Designing a minibinder against a radical SAM domain protein from Methanobrevibacter

The surface covered by this binder consisted of a beta strand, the helices beside it and several nearby loops. It belongs to a radical SAM domain-containing protein from Methanobrevibacter, and the sequence used may represent just one domain. All structures and effects on binding described here are a model's presumably reasonable guesses, and none was measured.

The target sequence: MYKVKFGASPEEHIVEDLEELSSYYPKTLSRIIVANGDPLALSTKRLLKVSELIQKYFPEINTISCQSSIRNLIHKSQDEIDQLAEAKYNDIYIGLESGLPPVLKQMNKGDTQEQEYETLKKLKNAGIRYIALLMGGVGGYDYSNEHVIETAKLLNTYPPKMVSIITTGIVSGTKLDEMAKNGEFK

The starting binder, 89 residues long: GYRVMAPAPSAFDAEEEIVLFLQIAQYVDQIVKNNITVEATDGKRKLRAEPRKRKGRHYLLIRKYRYNPKKGRFEYIGSFRAKVEEVSN

Predicted starting complex, target first:
Amino acid sequence: MYKVKFGASPEEHIVEDLEELSSYYPKTLSRIIVANGDPLALSTKRLLKVSELIQKYFPEINTISCQSSIRNLIHKSQDEIDQLAEAKYNDIYIGLESGLPPVLKQMNKGDTQEQEYETLKKLKNAGIRYIALLMGGVGGYDYSNEHVIETAKLLNTYPPKMVSIITTGIVSGTKLDEMAKNGEFK
Amino acid sequence: GYRVMAPAPSAFDAEEEIVLFLQIAQYVDQIVKNNITVEATDGKRKLRAEPRKRKGRHYLLIRKYRYNPKKGRFEYIGSFRAKVEEVSN
């Protein structure tokens, strides 16, 4: 899987980047990652043009992977999401963080539980696989069970291709004992 | 539903890996029922869990990774199995 950083660049810069990539990678390249900021913040028209250029240089592309927030996707209609899927934007890494409203507010994301369900429904309807990016270890003791319960409900309703849990906190021996008592260990 | 059993202590190289494993274990139902991969990372270490089934029994295959800052990527360093037990509701 090969990463490129050109989503918001002028078209001529995208062409220059694709020319360079074509000198290093075979025309049989099947997967590419569009990175750099929030690629899905671009208009649908712009994203379709980017996909057209990518497929011109790598005609066997079947997957364009990118990362997105719920906020960047919620404003795209079902028809726009369907067009993006047809244009090979079919592998989206989504920063969900949690399915629990207090945790979403605590993270100052602006995304709501309702928007998460609505967005994932649109992706499912378009046949788009997604990877769920979740918060680990920083939701606090007060919300840890509810965070897991509500996140699990979301993931059961719209199963992702994969889940990636990102942990930022330091864990003490006392915390490990509590997790073992409350976790899946018998 | 499902519960994951504690693996042998020797499966872990550090206490931080135990934390990552416990975070994965919270989603064992989703892993098994939805047939999905769940990974957890603290930026230096990563565990990746995949559902497996052998002779009618579920288990998790846990792959272990360490971040290599010189190469800017995680590198595979080993694996272990975690037994899964089906529990009522």
């Amino acid at each position: 899987m090969y990463k490129v950083k050109f989503g918001a660049s002028p078209e001529e810069h995208i062409v220059e980047d694709l020319e360079e990539l074509s000198s290093y990678y075979p025309k049989t390249l099947s997967r590419i990652i569009v990175a750099n900021g929030d690629p899905l913040a671009l208009s649908t028209k712009r994203l379709l043009k980017v996909s057209e250029l990518i497929q011109k240089y790598f005609p066997e592309i079947n997957t364009i992977s990118c990362q997105s927030s719920i906020r960047n996707l919620i404003h795209k209609s079902q028809d726009e999401i369907d067009q993006l899927a047809e244009a090979k934007y079919n592998d989206i890494y989504i920063g969900l963080e949690s399915g629990l409203p207090p945790v979403l507010k605590q993270m100052n994301k602006g995304d709501t539980q309702e928007q998460e369900y609505e967005t994932l429904k649109k992706l499912k309807n378009a046949g788009i696989r997604y990877i769920a990016l979740l918060m680990g270890g920083v939701g606090g003791y007060d919300y840890s069970n509810e965070h897991v319960i509500e996140t699990a409900k979301l993931l059961n309703t719209y199963p992702p291709k994969m889940v990636s849990i990102i942990t930022t906190g330091i864990v003490s021996g006392t915390k490990l004992d509590e997790m073992a008592k409350n976790g899946e260990f018998k | 539903g499902y519960r994951v059993m504690a693996p042998a202590p020797s499966a872990f190289d550090a206490e931080e890996e135990i934390v990552l494993f416990l975070q994965i274990a919270q989603y064992v139902d989703q892993i098994v029922k939805n047939n999905i991969t769940v990974e957890a990372t603290d930026g230096k270490r990563k565990l990746r869990a995949e559902p497996r089934k052998r002779k009618g029994r579920h288990y998790l295959l846990i792959r272990k990774y360490r971040y290599n800052p010189k190469k800017g990527r995680f590198e595979y360093i080993g694996s272990f199995r975690a037994k899964v037990e089906e529990v009522s509701n």

The binder's first helix lay across the target, while its second strand paired with the target strand running from Met162 to Thr167. A script chose the replacements, and each variant was built from and compared with the best design so far, the current lead. Every replaced residue is the binder's, and any residue numbered above 89 is the target's.

The first variant combined Leu20Lys, Gln26His and Val38Ile. On the helix, Leu20 had grazed Thr167 and Gln26 had rested on Val148, while Val38, on the strand, had touched Val163 and Ile165. The variant underperformed in silico. The binder shifted, Lys20 found no lasting partner, His26 stayed on Val148 and Ile38 kept only Val163. The looser fit may explain the loss, though no single replacement could be blamed.

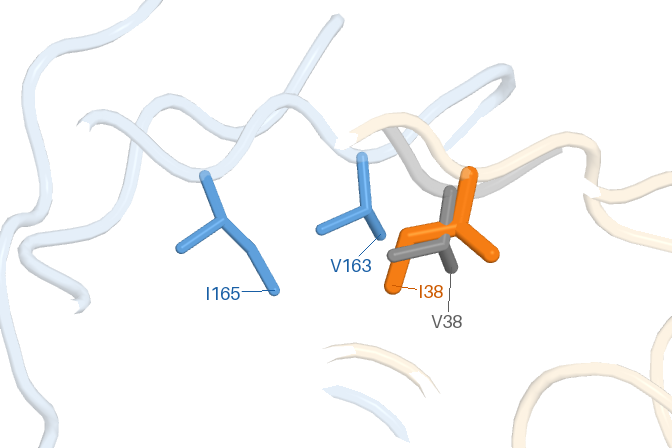
Val38Ile beside target Val163 and Ile165, with the old side chain gray, the new one orange and target residues blue. Throughout, dashed lines are the polar contacts of just the one model drawn; only those that persist from model to model count as bonds in the text.

Leu20Met, Gln23Arg and Ala25Ile all fell in the helix. Leu20 had brushed Thr167, Gln23 had touched Ile165 and hydrogen-bonded to Thr167, and Ala25 had no regular partner. Predicted binding was about the same, so the starting design remained the current lead. Arg23 lay against both of glutamine's partners without the hydrogen bond, which suggested that bond was dispensable. Met20 and Ile25 added nothing at the interface.

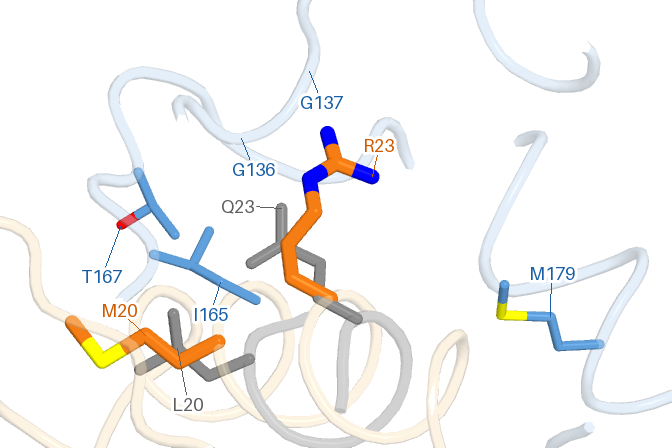
Gln23Arg and Leu20Met near target Ile165 and Thr167.

Next came Ala6Leu, Gln30Arg and Glu39Met. Ala6 had sat in a loop against Phe185, and Gln30 had touched Ala152 and hydrogen-bonded to Asn156. Glu39 had made backbone bonds to Val163 and Ile165, plus a hydrogen bond to Ser164. These changes were expected to hurt badly. The model could not place the binder reliably, which left the cause open, although larger side chains at 6 and 30 may have caused crowding.

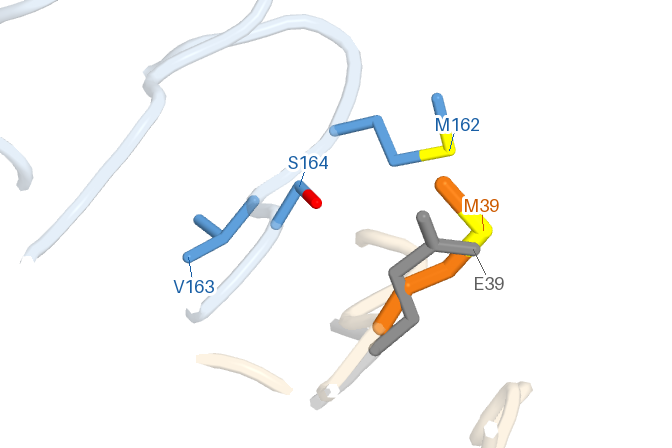
Glu39Met alongside target Met162, Val163 and Ser164.

Another variant carried Val4Ala, Tyr27Arg and Asp42Trp. Val4 and Asp42 had only skimmed Glu184 and Thr167, respectively, while Tyr27 had nestled among Leu134, Val148, Thr151, Leu155 and Ile165. It underperformed severely in silico, with no dependable binding position. Putting a charge where an aromatic ring had filled a mostly hydrophobic pocket was a plausible cause.

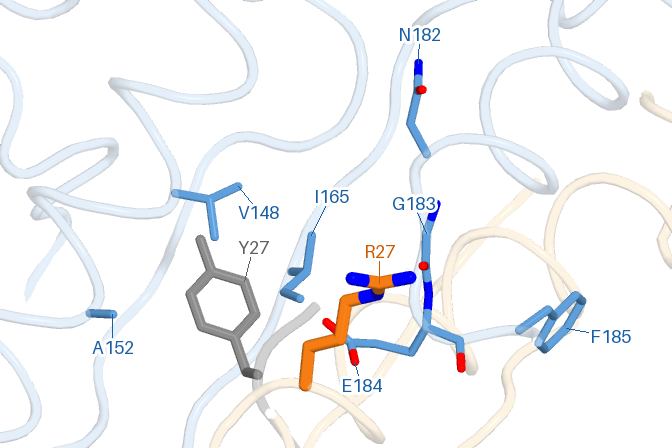
Tyr27Arg overlaid on the earlier pose, with target residues including Val148, Ala152 and Ile165.

Val4Arg, Gln26Phe and Val38Tyr altered a slight contact with Glu184, a contact with Val148, and the strand's contacts with Val163 and Ile165. The set was expected to hurt greatly. Arg4 found no partner, Phe26 kept Val148 and Tyr38 held only Val163. Nearby, Tyr27 lost Leu155 and Gln30 lost Asn156, so the new rings may have wedged the helix out of place.

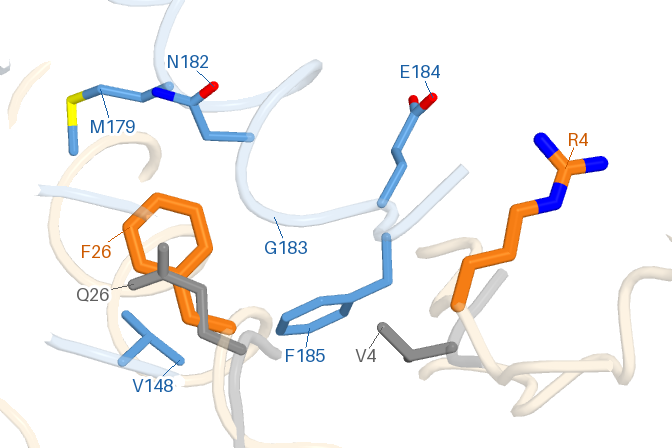
Gln26Phe and Val4Arg with target Val148, Glu184 and Phe185.

Pro9Ser, Gln30Ala and Thr37Ile followed. Pro9 had been clear of the target, Gln30 had met Ala152 and bonded to Asn156, and Thr37 had lain on Met162 with a backbone bond to Val163. This variant outperformed the starting design in silico and became the current lead.

Ser9 remained free, and Ala30 only grazed glutamine's former partners. Ile37 kept threonine's contacts but offered Met162 a fully hydrophobic side chain of a kind well suited to strands, a possible source of the gain. The neighbors adjusted too. Ile36 reached Met162 and Val163, Glu39 let go of Ser164, and Tyr27 lost Leu155 but gained a hydrogen bond to His147.

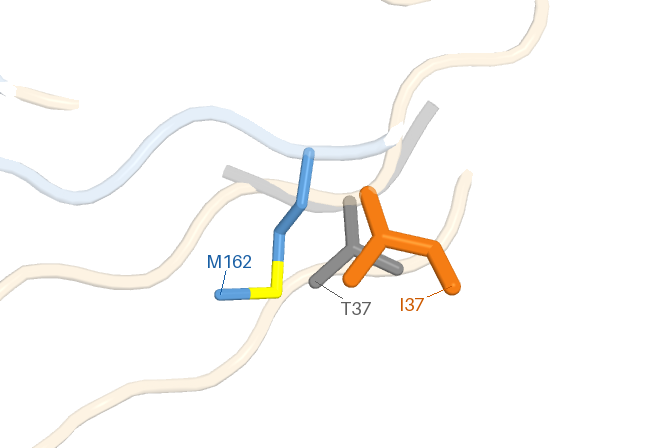
Thr37Ile next to target Met162.

On that background the script tried Met5Asn, Gln23Ile and Tyr27His. Met5 now had no lasting contact, Gln23 rested on Ile165, and Tyr27 occupied its pocket while bonding to His147. The result underperformed by a wide margin in silico. Asn5 stayed free and Ile23 touched Ile165 and Thr167, but His27 merely brushed Val148 and Ile165. The smaller, more polar ring probably left the pocket underfilled.

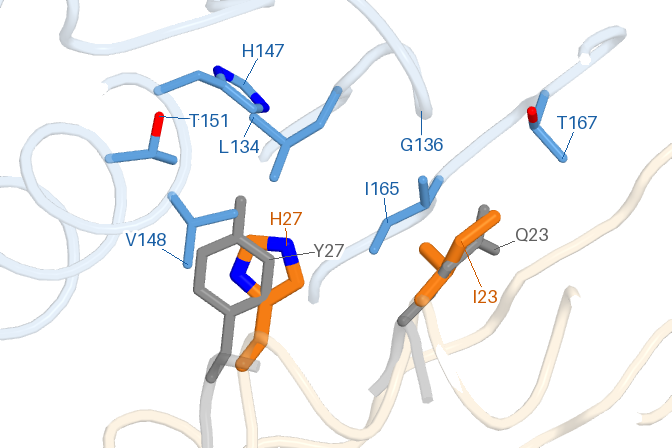
Tyr27His and Gln23Ile among target His147, Val148, Ile165 and Thr167.

In the variant with Arg3Glu, Leu22Phe and Glu39Leu, only Glu39 had been steadily engaged, lying on Met162 and pairing with the target strand. A large drop followed, as the variant underperformed in silico. Glu3 remained free, Leu39 preserved glutamate's contacts and Phe22 gained Met179, so the contacts did not explain the loss.

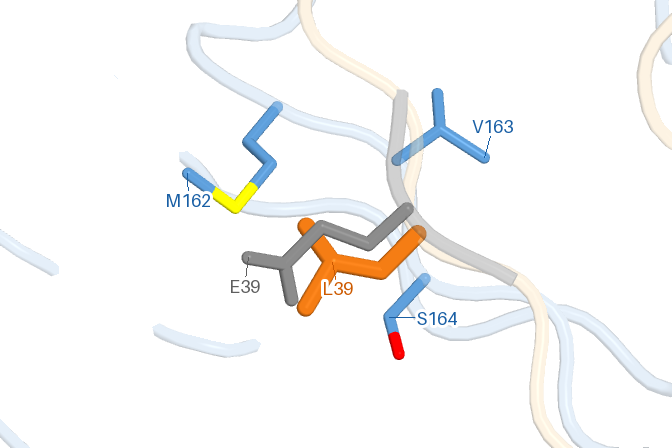
Glu39Leu alongside target Met162, Val163 and Ser164.

Arg3Gln, Gln23Gly and Tyr27His changed an unengaged arginine, the glutamine on Ile165 and the pocket tyrosine. Together they were expected to hurt considerably. The binder moved, Gly23 hardly reached Ile165, His27 touched only Leu134, and Thr41 lost Ile166. Histidine again seemed a poor filler, and glycine may also have loosened the helix.

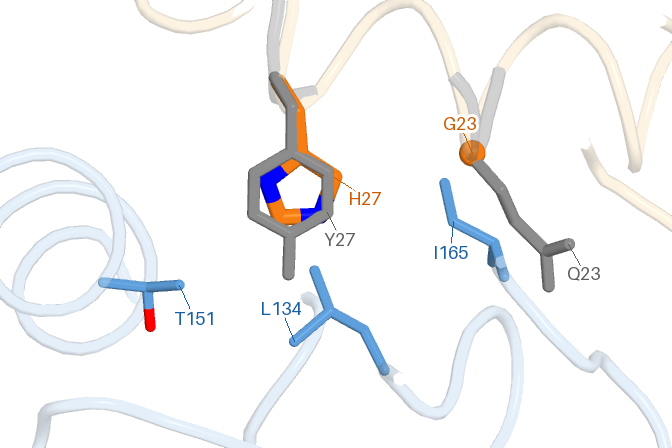
Tyr27His and Gln23Gly with target Leu134, Thr151 and Ile165, the old binder overlaid on the new pose.

Tyr27Met, Ile36Trp and Thr41Trp touched three interface sites. Tyr27 had filled the pocket, Ile36 had lain against Pro160, Met162 and Val163, and Thr41 had touched Ile166 with backbone bonds to Ile165 and Thr167. In silico the variant underperformed heavily, and its placement was uncertain. Tryptophans at both ends of the paired strand may have been too bulky, on top of the missing tyrosine.

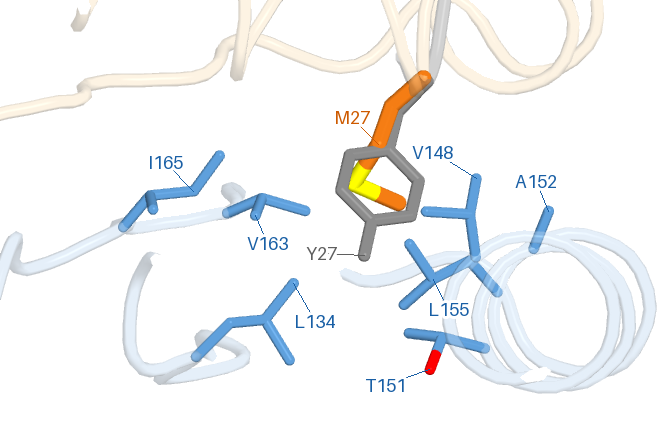
Tyr27Met overlaid on the earlier pose, among target Leu134, Val148, Thr151, Leu155 and Ile165.

Pro7Leu and Ala14Ser, at loop positions with no regular partner, were joined by Tyr27Gly in the pocket. The combination was expected to hurt severely, and no trustworthy complex emerged. Glycine has no side chain to bury and favors helices poorly, making it the likeliest cause.

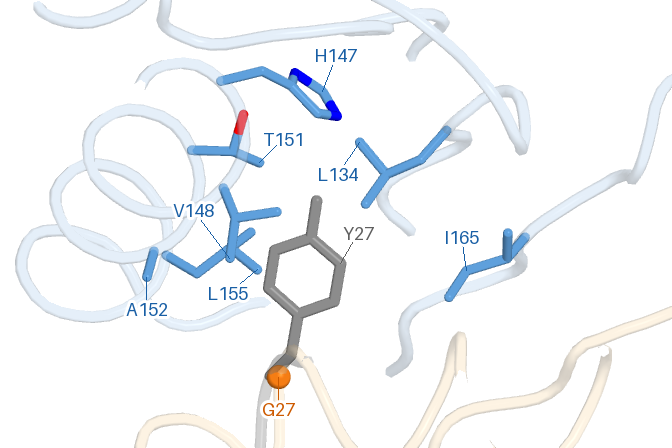
Tyr27Gly overlaid on the earlier pose, with target residues including His147, Val148 and Ile165.

Then came Met5Leu, Ile18Val and Asn34Glu. Met5 and Ile18 had no steady contacts, whereas Asn34, at the helix's end, had hydrogen-bonded to Asn156 and touched Pro159. This variant underperformed sharply in silico. Leu5 and Val18 stayed free, and Glu34 met both partners without the hydrogen bond. The binder slid and Ile36 lost Val163, suggesting that the short, neutral amide had helped hold it in register.

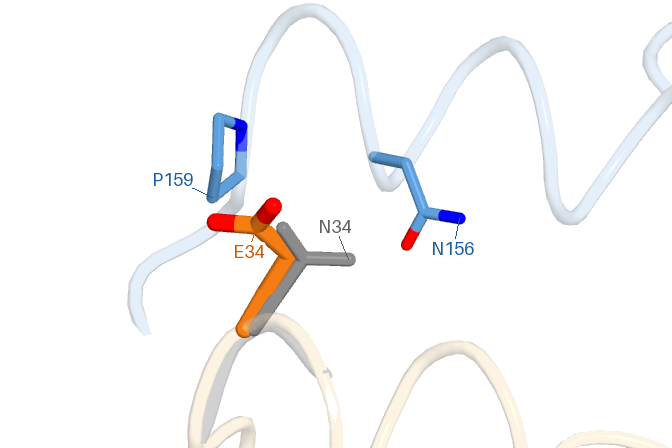
Asn34Glu with target Asn156 and Pro159, the old binder overlaid on the new pose.

Val19Pro, Ile36Met and Ala40Gly replaced a light contact with Leu176, the isoleucine against Pro160, Met162 and Val163, and a light contact with Ile165. They were expected neither to help nor to hurt much, and were not kept. Pro19 met Val171, Ile18 reached Leu176 and Gly40 still grazed Ile165. Met36 lost Met162, while Tyr27 lost Leu134 and its His147 bond. Gains and losses may have canceled.

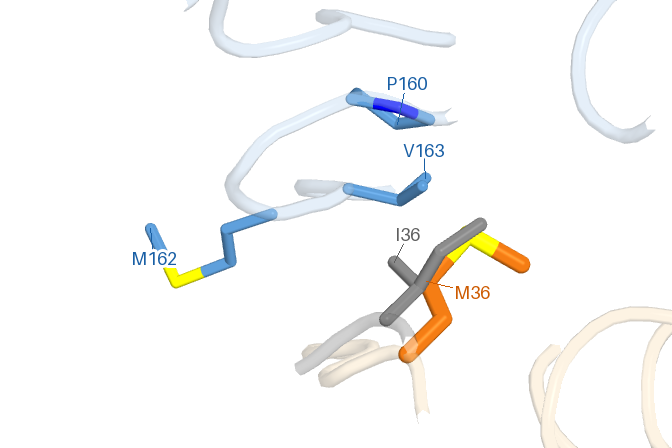
Ile36Met beside target Pro160, Met162 and Val163.

Glu15Asp, Glu39Tyr and Ala40Glu were tested together. Glu15 had been free, Glu39 had paired with the target strand, and Ala40 had skimmed Ile165. The variant greatly underperformed the current lead in silico. It docked differently, with Asp15 at Asn156, Tyr39 against Asn182 and Gly183, and Glu40 on Met179 and in a salt bridge with Lys175. A charge facing hydrophobic Ile165 may have disfavored the original strand pairing.

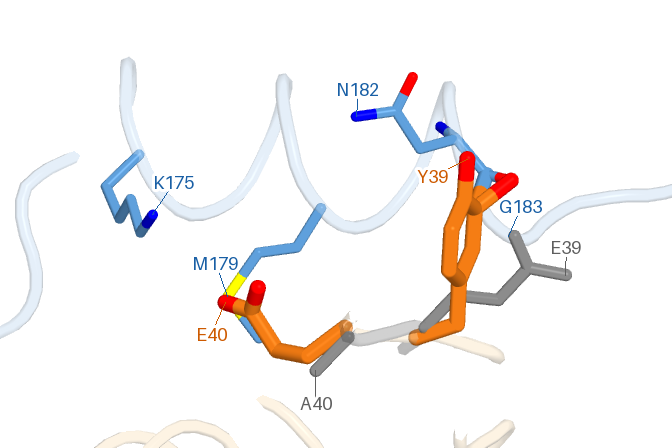
Glu39Tyr and Ala40Glu with target Lys175, Met179, Asn182 and Gly183, the old binder overlaid on the new pose.

Ile18Val and Leu22Ile, both lacking steady contacts in the current lead, accompanied Tyr27Glu in the pocket. These replacements were expected to hurt a great deal. The binder took a different position in which none of the three held the target, probably because burying a carboxylate in that pocket would be costly.

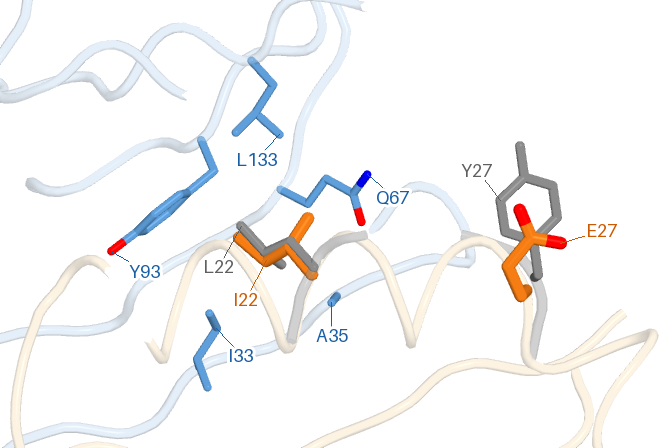
Tyr27Glu and Leu22Ile with target Ile33, Ala35, Gln67, Tyr93 and Leu133, the old binder overlaid on the new pose.

Gln23Pro, Val38Ile and Ala40Val all surrounded Ile165. Gln23 and Val38 had rested on it, Val38 also on Val163, and Ala40 had just reached it. The trio was expected to help, and this variant became the current lead.

Pro23 only grazed Ile165 and Ile38 kept just Val163, but Val40 now sat firmly on Ile165 and Tyr27 regained Leu155. Valine suits strands and may have taken over the hydrophobic contact its neighbors gave up. Val38Ile had also appeared in an underperforming variant, and proline usually strains a helix, so the gain could be assigned only to the combination.

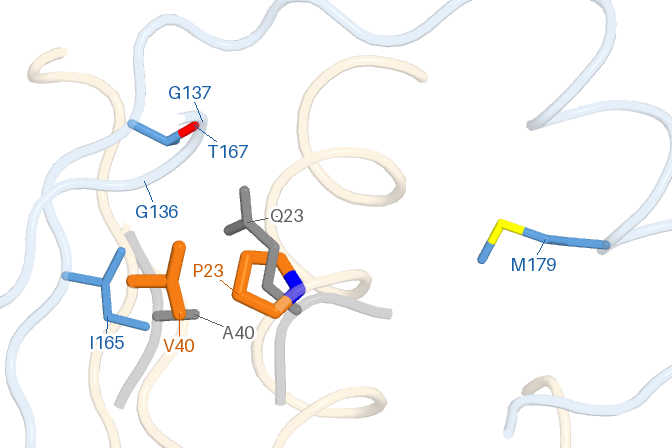
Gln23Pro and Ala40Val near target Ile165 and Thr167.

Val4Leu, Ala6Val and Asp42Leu came next. Val4 had brushed Glu184 and Phe185, Ala6 had sat on Phe185, and Asp42 had skimmed Thr167. The variant underperformed drastically in silico and could not be docked with any certainty. The same had happened with Ala6Leu, hinting at little room beside Phe185, although the other replacements could also have been responsible.

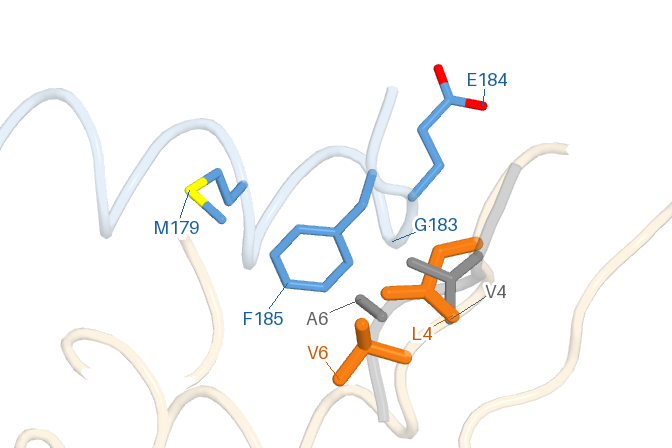
Ala6Val and Val4Leu overlaid on the earlier pose, near target Glu184 and Phe185.

Another variant combined Arg3Gln, Tyr27Met and Thr41Ser. Arg3 had grazed Lys186, Tyr27 had touched Val148, Thr151, Ala152, Leu155 and Ile165, and Thr41 had lain on Ile166 while pairing with the strand. The changes were expected to hurt substantially. Gln3 lost contact, Met27 reached only Thr151 and Ala152, and Ser41 kept the backbone bonds but lost Ile166. Although Ile38 picked up Ile165, the slimmer side chains probably buried too little surface.

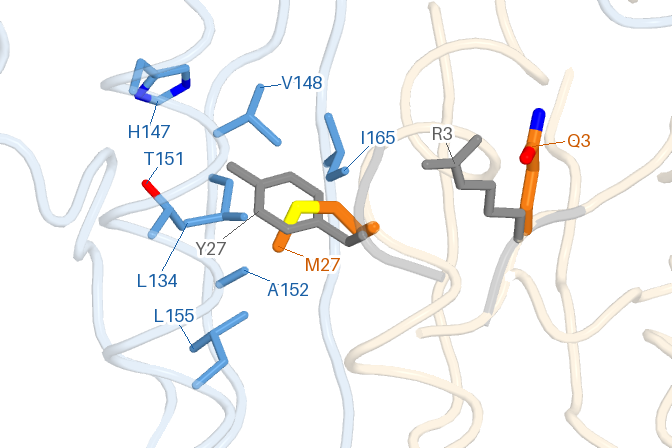
Tyr27Met and Arg3Gln with target residues including Val148, Thr151, Ala152 and Leu155.

The best design overall carried Pro9Ser, Gln30Ala and Thr37Ile together with Gln23Pro, Val38Ile and Ala40Val. It far outperformed the starting design in silico, and its interface was predicted with confidence.

Its sequence: GYRVMAPASSAFDAEEEIVLFLPIAQYVDAIVKNNIIIEVTDGKRKLRAEPRKRKGRHYLLIRKYRYNPKKGRFEYIGSFRAKVEEVSN

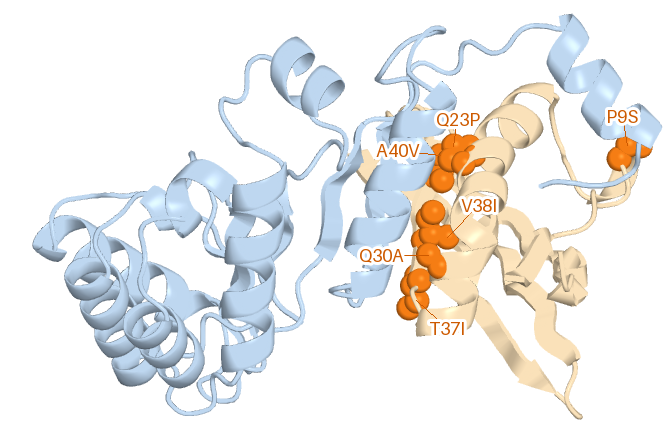
The final complex, with the target pale blue, the binder pale orange and side chains that differ from the start as orange spheres.

For this target, the predictions favored a helix anchored by tyrosine at binder position 27, among Val148, Thr151, Ala152, Leu155 and Ile165. Every variant that replaced it fared far worse, although always alongside other changes. They also favored a strand paired with the target from Lys161 to Thr167, with moderately sized hydrophobic residues at 36, 37, 38 and 40, glutamate at 39, and threonine at 41 against Ile166.

Around that core, the favored design kept Asn34 bonded to Asn156, Ala6 and Phe21 on Phe185, and Val19 and Leu22 against the hydrophobic patch of Val171, Leu176 and Met179. Hydrogen bonds from positions 23 and 30 appeared unnecessary. With the caveat that no replacement was tested alone, the predictions argued against charged or smaller residues at 27, a charge at 40, glutamate at 34, extra bulk at 6, and large aromatic side chains along the paired strand.